The target is cofilin from Penicillium.

Target sequence: MSNPSGISIADECMSAFNQLRSGPEATRPKFIIYKISDNNKSVMVEETSTVKDYEFFRRKLSAAVDKDGNPAPRYAIYDMEYDLGSEGKRTKAVFVHWGPCHASIKLSMLYASSVQQFKRAFGLNVSFFADSLEELEWAVVLKEVSGGQT

Starting minibinder sequence: SDEEIIQAIYEFLERPDKTIEELEKMIEVLKELIIKADKAGNEDLANVYKEMLRFAKRELKKVKAAQ

Computed backbone of the complex, before any changes:
Amino acid sequence: MSNPSGISIADECMSAFNQLRSGPEATRPKFIIYKISDNNKSVMVEETSTVKDYEFFRRKLSAAVDKDGNPAPRYAIYDMEYDLGSEGKRTKAVFVHWGPCHASIKLSMLYASSVQQFKRAFGLNVSFFADSLEELEWAVVLKEVSGGQT
Amino acid sequence: SDEEIIQAIYEFLERPDKTIEELEKMIEVLKELIIKADKAGNEDLANVYKEMLRFAKRELKKVKAAQ
């Protein structure tokens, strides 16, 4: 059973996030995928990518598996660019808690119990839970991110 | 305690051969626990119960389909 106060966050997790926020544009990650280690004790970086293609991110995140090859949860951050109409374009680091419905109950509970600790450590206020590809569609995510601004 | 409740529900969800009646009762228990956690502002706890609820609903669907 997970412990809400017991999971550690590896230093690389914050380093990757800082690069996403303020790194050189040519090498700045567009997204980061995080996983909890196989021993269930720490959050670590699984992948970073500079690919500016939301569908590529969506496919990568939704393809996540555990050590047995079953669907598995993840956390992720995508640097989302969106348009507020006449006010121009904005960008926002959007936190995604991916919790696919066929993931093991053990892993699903572990990620659910740890997500607020992770968000607090990174100061992430915009967050989004998804359990299906439909909930990860650009329009759905955009509505969630922009709805809180207007 | 919240930890004892979580452990008991987890052990129930891991049991093989749950009946439709048992699953329906557990689903209602989980709905109430979510409401209580939300009222207490305990988002971590509410998130755990929500995951358990989703698991129970999927299992109920499987058991009904097997009849």

All structures and binding outcomes here are computed predictions, not measurements.

## Variant 1: R54E/F55H

Set against the starting design, R54E/F55H is predicted to bind far worse. Binder Arg54, in helix 3, originally lies against target Phe129, hydrogen-bonds to the Gly99 backbone and forms a salt bridge with Asp131, while binder Phe55 covers target Ile105. The variant has no reliable placement. Glutamate may repel Asp131, and histidine may be too polar for Ile105, but their effects cannot be separated.

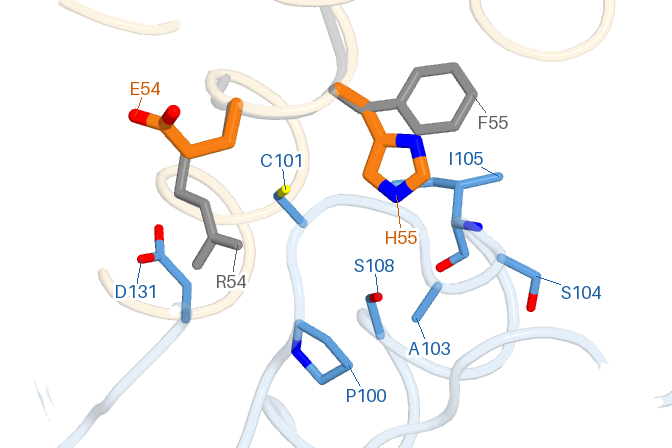
R54E/F55H overlaid on the earlier pose, with old side chains gray, new ones orange and target residues, including Ile105 and Asp131, blue. The close-ups each come from a single predicted structure, whose polar contacts are dashed; only those that persist from model to model count as bonds in the text.

## Variant 2: E43A/F55M

Between the starting design and E43A/F55M, the better predicted binder is the starting design, by far. Alanine cannot make the hydrogen bond from binder Glu43, in helix 3, to target Gln116, and methionine replaces the rigid ring beside target Ile105 with a flexible chain. Either could contribute, though the variant's binding mode is too uncertain to tell.

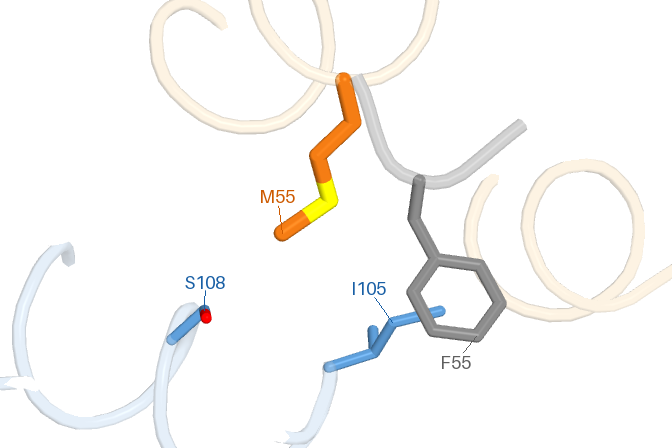
F55M beside target Ile105 and Ser108.

## Variant 3: D44S

Benchmarked against the starting design, D44S ranks far higher for predicted binding. Binder Asp44, in helix 3, rests against target Gln116, whereas Ser44 hydrogen-bonds to the backbone of target Ser113. A small, neutral hydroxyl probably fits against this target helix better than a carboxylate, which is costly to remove from water. This variant becomes the current lead.

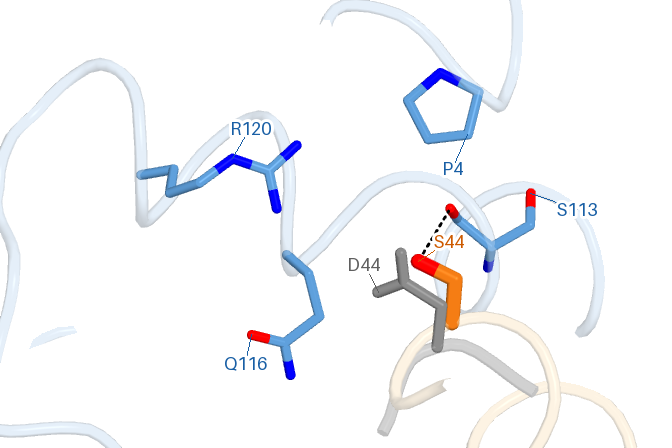
D44S among target Pro4, Ser113, Gln116 and Arg120.

## Variant 4: Y10F/M52E

Compared with the current lead, Y10F/M52E shows far weaker modelled binding. In binder helix 1, Phe10 keeps the tyrosine's contacts with target Ile105 and Met109 and adds Lys106. In helix 3, binder Glu52 still meets target Met109, as Met52 does. Pressing a charge against that hydrophobic side chain is a plausible cost, although the lost tyrosine hydroxyl may also matter.

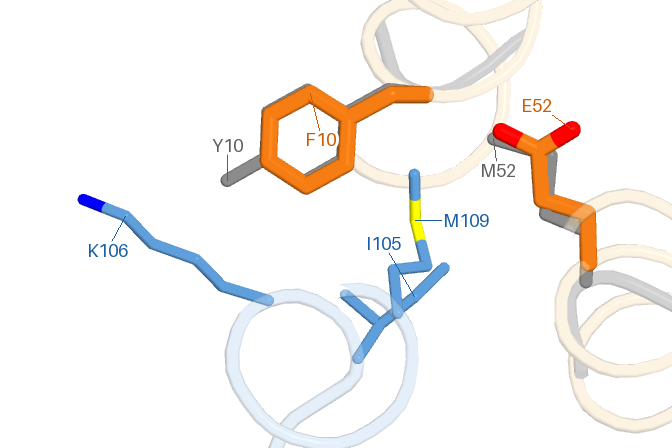
Y10F/M52E with target Ile105, Lys106 and Met109.

## Variant 5: D17E/E51L

Of the current lead and D17E/E51L, the lead is expected to bind far better. Binder position 17, in a loop, has no lasting target contact either way. The lead's Glu51, in helix 3, touches target Ser108; leucine also reaches Ala112 and Phe129, but binder Asn47 loses its contact with target Ala112. The branched side chain may disturb neighbouring packing, so added contacts need not mean a better fit.

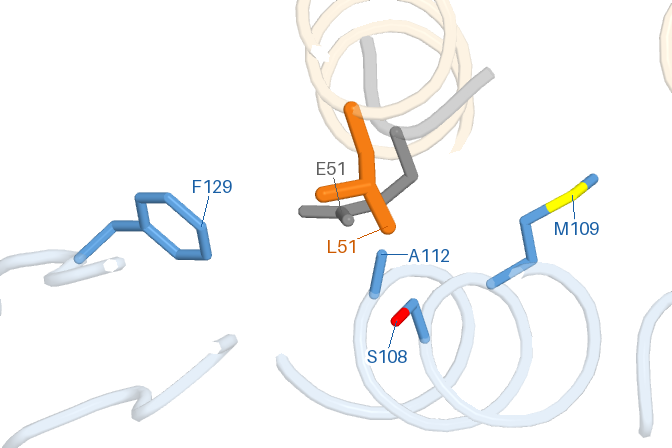
E51L near target Ser108, Ala112 and Phe129.

## Variant 6: Y10L/R54W

Y10L/R54W ranks far below the current lead in computed binding. In the lead, Tyr10 lies across target Ile105 and Met109, and binder Arg54 leans on target Phe129. No dependable complex emerges for the variant. Leucine may cover the hydrophobic patch less fully, while tryptophan may be too bulky to replace a flexible arginine.

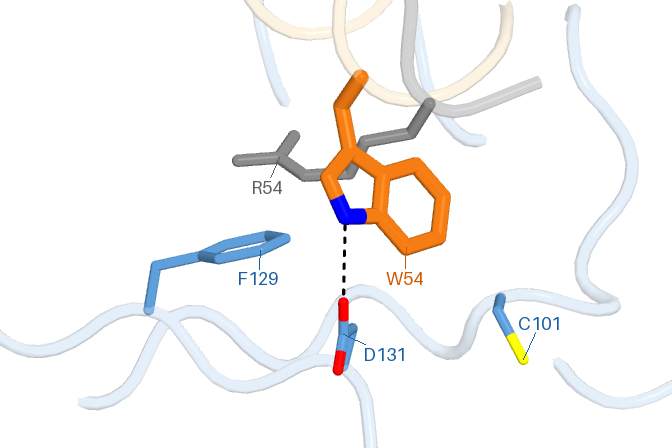
R54W with target Cys101, Phe129 and Asp131.

## Variant 7: E51S

When E51S is set against the current lead, their predicted binding is about the same. Serine preserves the contact with target Ser108, and binder Arg58 gains packing and a hydrogen bond with target His102. Binder position 51 therefore seems to need neither glutamate's length nor its charge. The change is not kept.

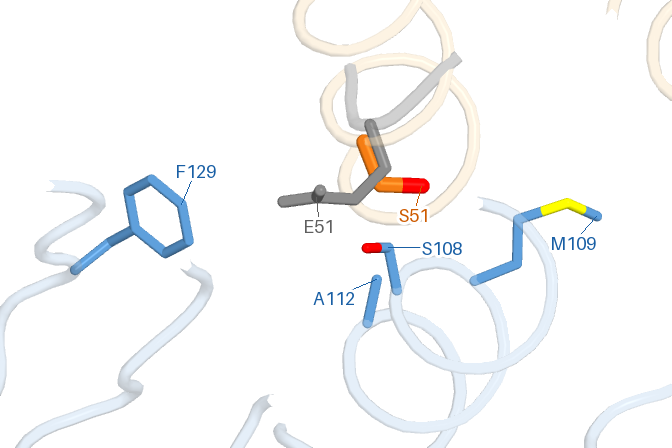
E51S near target Ser108, Met109 and Ala112.

## Variant 8: M52S/R54N

Between M52S/R54N and the current lead, the prediction strongly favors the lead. Both changes shorten binder side chains that reach hydrophobic partners: Met52 meets target Met109, and Arg54 meets target Phe129. Small polar replacements might leave those surfaces uncovered, though the variant cannot be positioned well enough to check.

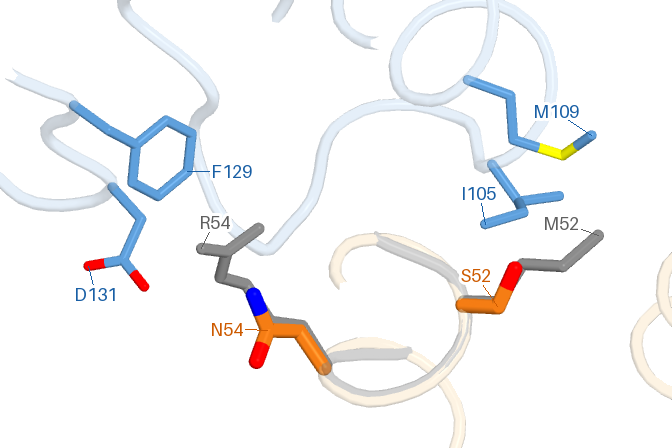
M52S/R54N overlaid on the earlier pose, near target Met109, Phe129 and Asp131.

## Variant 9: A8K/R15K

Benchmarked against the current lead, A8K/R15K ranks about equally for predicted binding. Binder positions 8, in helix 1, and 15, in a loop, make no persistent contact with cofilin before or after. That probably explains why lysines are tolerated, and the lead stays unchanged.

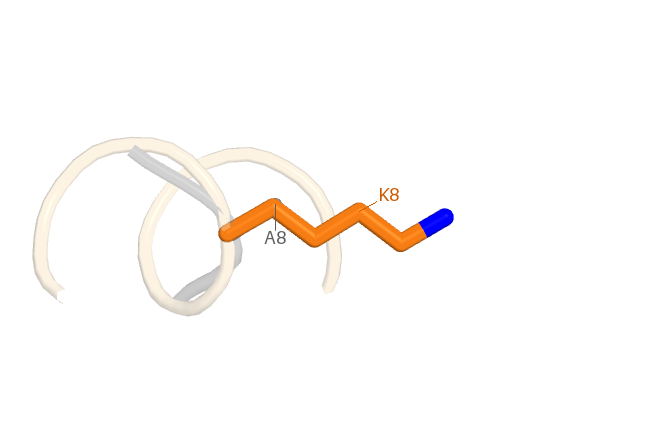
A8K, with no target residue close enough to draw.

## Variant 10: E51D/R54K

Set beside the current lead, E51D/R54K has far poorer modelled binding. The lead's Glu51 and Arg54 touch target Ser108 and Phe129 respectively, while the variant finds no convincing docking arrangement. Both charges are conserved, so charge alone appears insufficient. Lysine lacks arginine's flat guanidinium group, which suits aromatic partners, and aspartate holds its charge nearer the helix. The tolerance of E51S casts suspicion on R54K without isolating it.

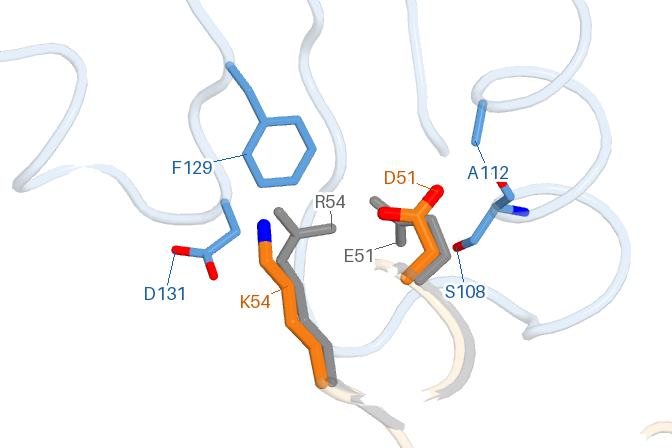
E51D/R54K overlaid on the earlier pose, near target Ser108, Phe129 and Asp131.

## Variant 11: E43Y

Of the current lead and E43Y, neither is clearly the better predicted binder. Tyrosine lies against target Gln116 just as glutamate does, suggesting that this contact accepts quite different side chains and does not require a negative charge. The binder keeps Glu43.

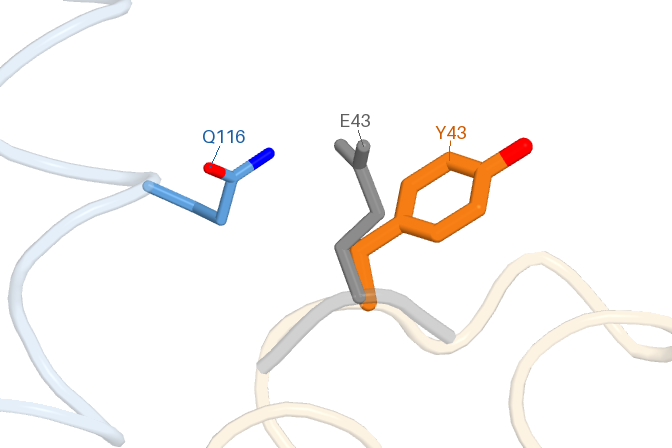
E43Y beside target Gln116.

## Variant 12: I5T/F55I

I5T/F55I ranks above the current lead for computed binding. Binder position 5, in helix 1, has no stable target contact in either form, and Ile55 takes over phenylalanine's contact with target Ile105. A compact aliphatic group may fit there more snugly, but the contacts alone do not explain the gain or assign it to one change. Both carry forward in the new lead.

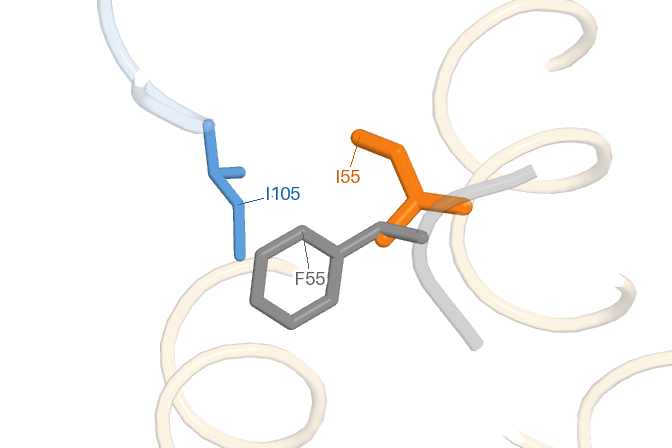
F55I beside target Ile105.

## Variant 13: I6V/E28A

Set against the current lead, I6V/E28A is predicted to bind better. Binder Ile6, in helix 1, only grazes target Met109, and valine brushes both Met109 and Met1. Binder position 28, in helix 2, makes no sustained contact with cofilin. Subtler packing or alanine's preference for helices could help, but such faint contacts leave the cause open. Both changes join the lead.

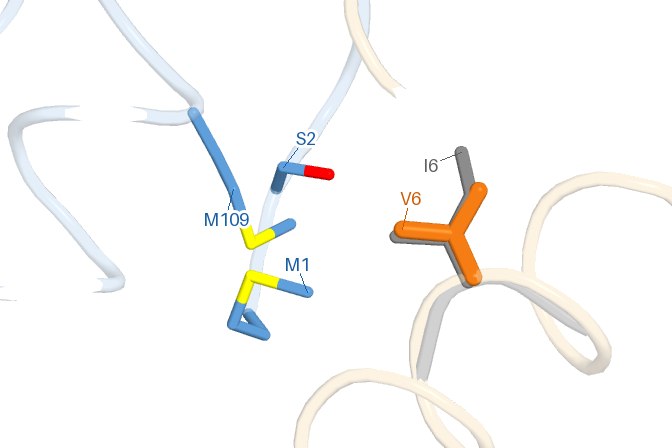
I6V near target Met1, Ser2 and Met109.

## Variant 14: K39A/M52L

Between the current lead and K39A/M52L, the lead is by far the stronger modelled binder. Its Lys39, in helix 2, has no regular target partner, whereas its Met52 sits against target Met109. The variant's placement is unresolved. Leucine is hydrophobic too, but its branching may prevent a fit available to flexible methionine.

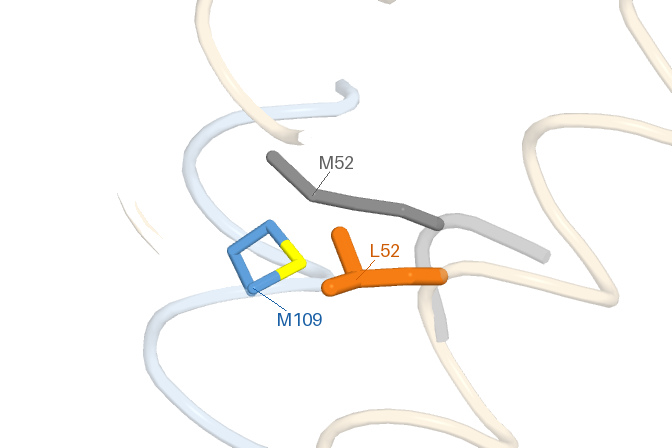
M52L beside target Met109.

## Variant 15: E21P/M52L

Benchmarked against the current lead, E21P/M52L ranks far lower for predicted binding. The lead's Glu21 does not steadily engage cofilin, although proline could alter helix 2. Again no trustworthy complex results. Two large losses sharing M52L suggest that the contact with target Met109 depends on methionine's shape, even though leucine is never tested alone.

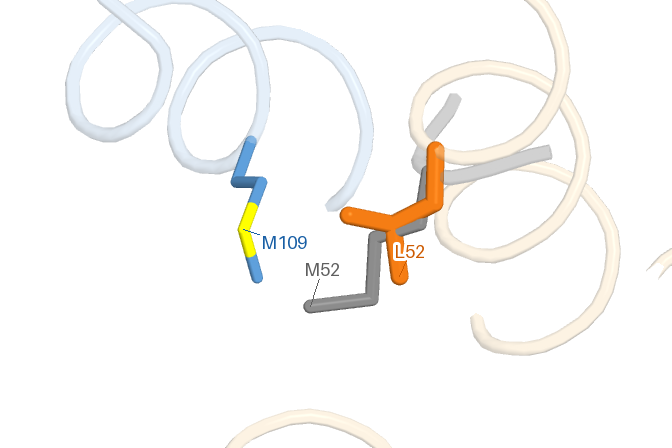
The M52L change of this variant, with target Met109.

## Variant 16: Y10L/V48R

Compared with the current lead, Y10L/V48R is expected to bind far more weakly. The lead's Tyr10 spans target Met1, Ile105, Lys106 and Met109, and its Val48, in helix 3, nestles against target Met109 and Ser113. With no clear bound arrangement for the variant, the explanation is tentative: leucine may give up the ring's reach, and arginine may force bulk and charge into a tight space.

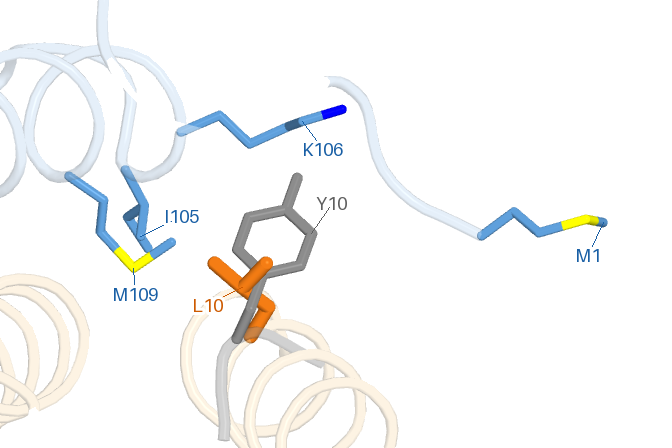
Y10L among target Met1, Ile105, Lys106 and Met109.

## The final design and what cofilin favors

The best design overall carries I5T/I6V/E28A/D44S/F55I. It is predicted to bind far better than the start, with a confidently modelled interface.

Final sequence: SDEETVQAIYEFLERPDKTIEELEKMIAVLKELIIKADKAGNESLANVYKEMLRIAKRELKKVKAAQ

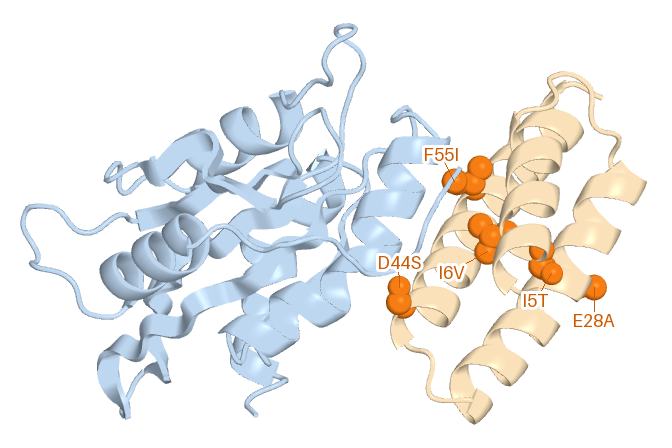
The final complex, with cofilin pale blue, the binder pale orange and side chains that differ from the start as orange spheres.

The predictions favor hydrophobic cover over target Ile105 and Met109, supplied by binder helices 1 and 3. Binder Tyr10 touches both. The binder's Leu13, Glu14 and Ile55 also meet Ile105, while its Val48 and Met52 meet Met109. The supported choices are tyrosine at 10, a small nonpolar residue at 48, methionine at 52 and isoleucine at 55, though all rest on paired changes.

Around this patch, the clearest preference is for serine over aspartate at binder position 44, where it hydrogen-bonds to the target's Ser113 backbone. Binder Arg54 appears worth keeping against target Phe129, and binder Asn47 rests on target Ala112. Salt bridges link binder Arg58 to target Asp131 and binder Glu43 to target Arg120, although position 43 also accepts tyrosine, just as 51 accepts serine.

The predictions disfavor variants that put charge beside target Met109, replace binder Met52 or Arg54, or trade binder Tyr10 for leucine. At 52 and 54, even substitutions that look conservative are best avoided.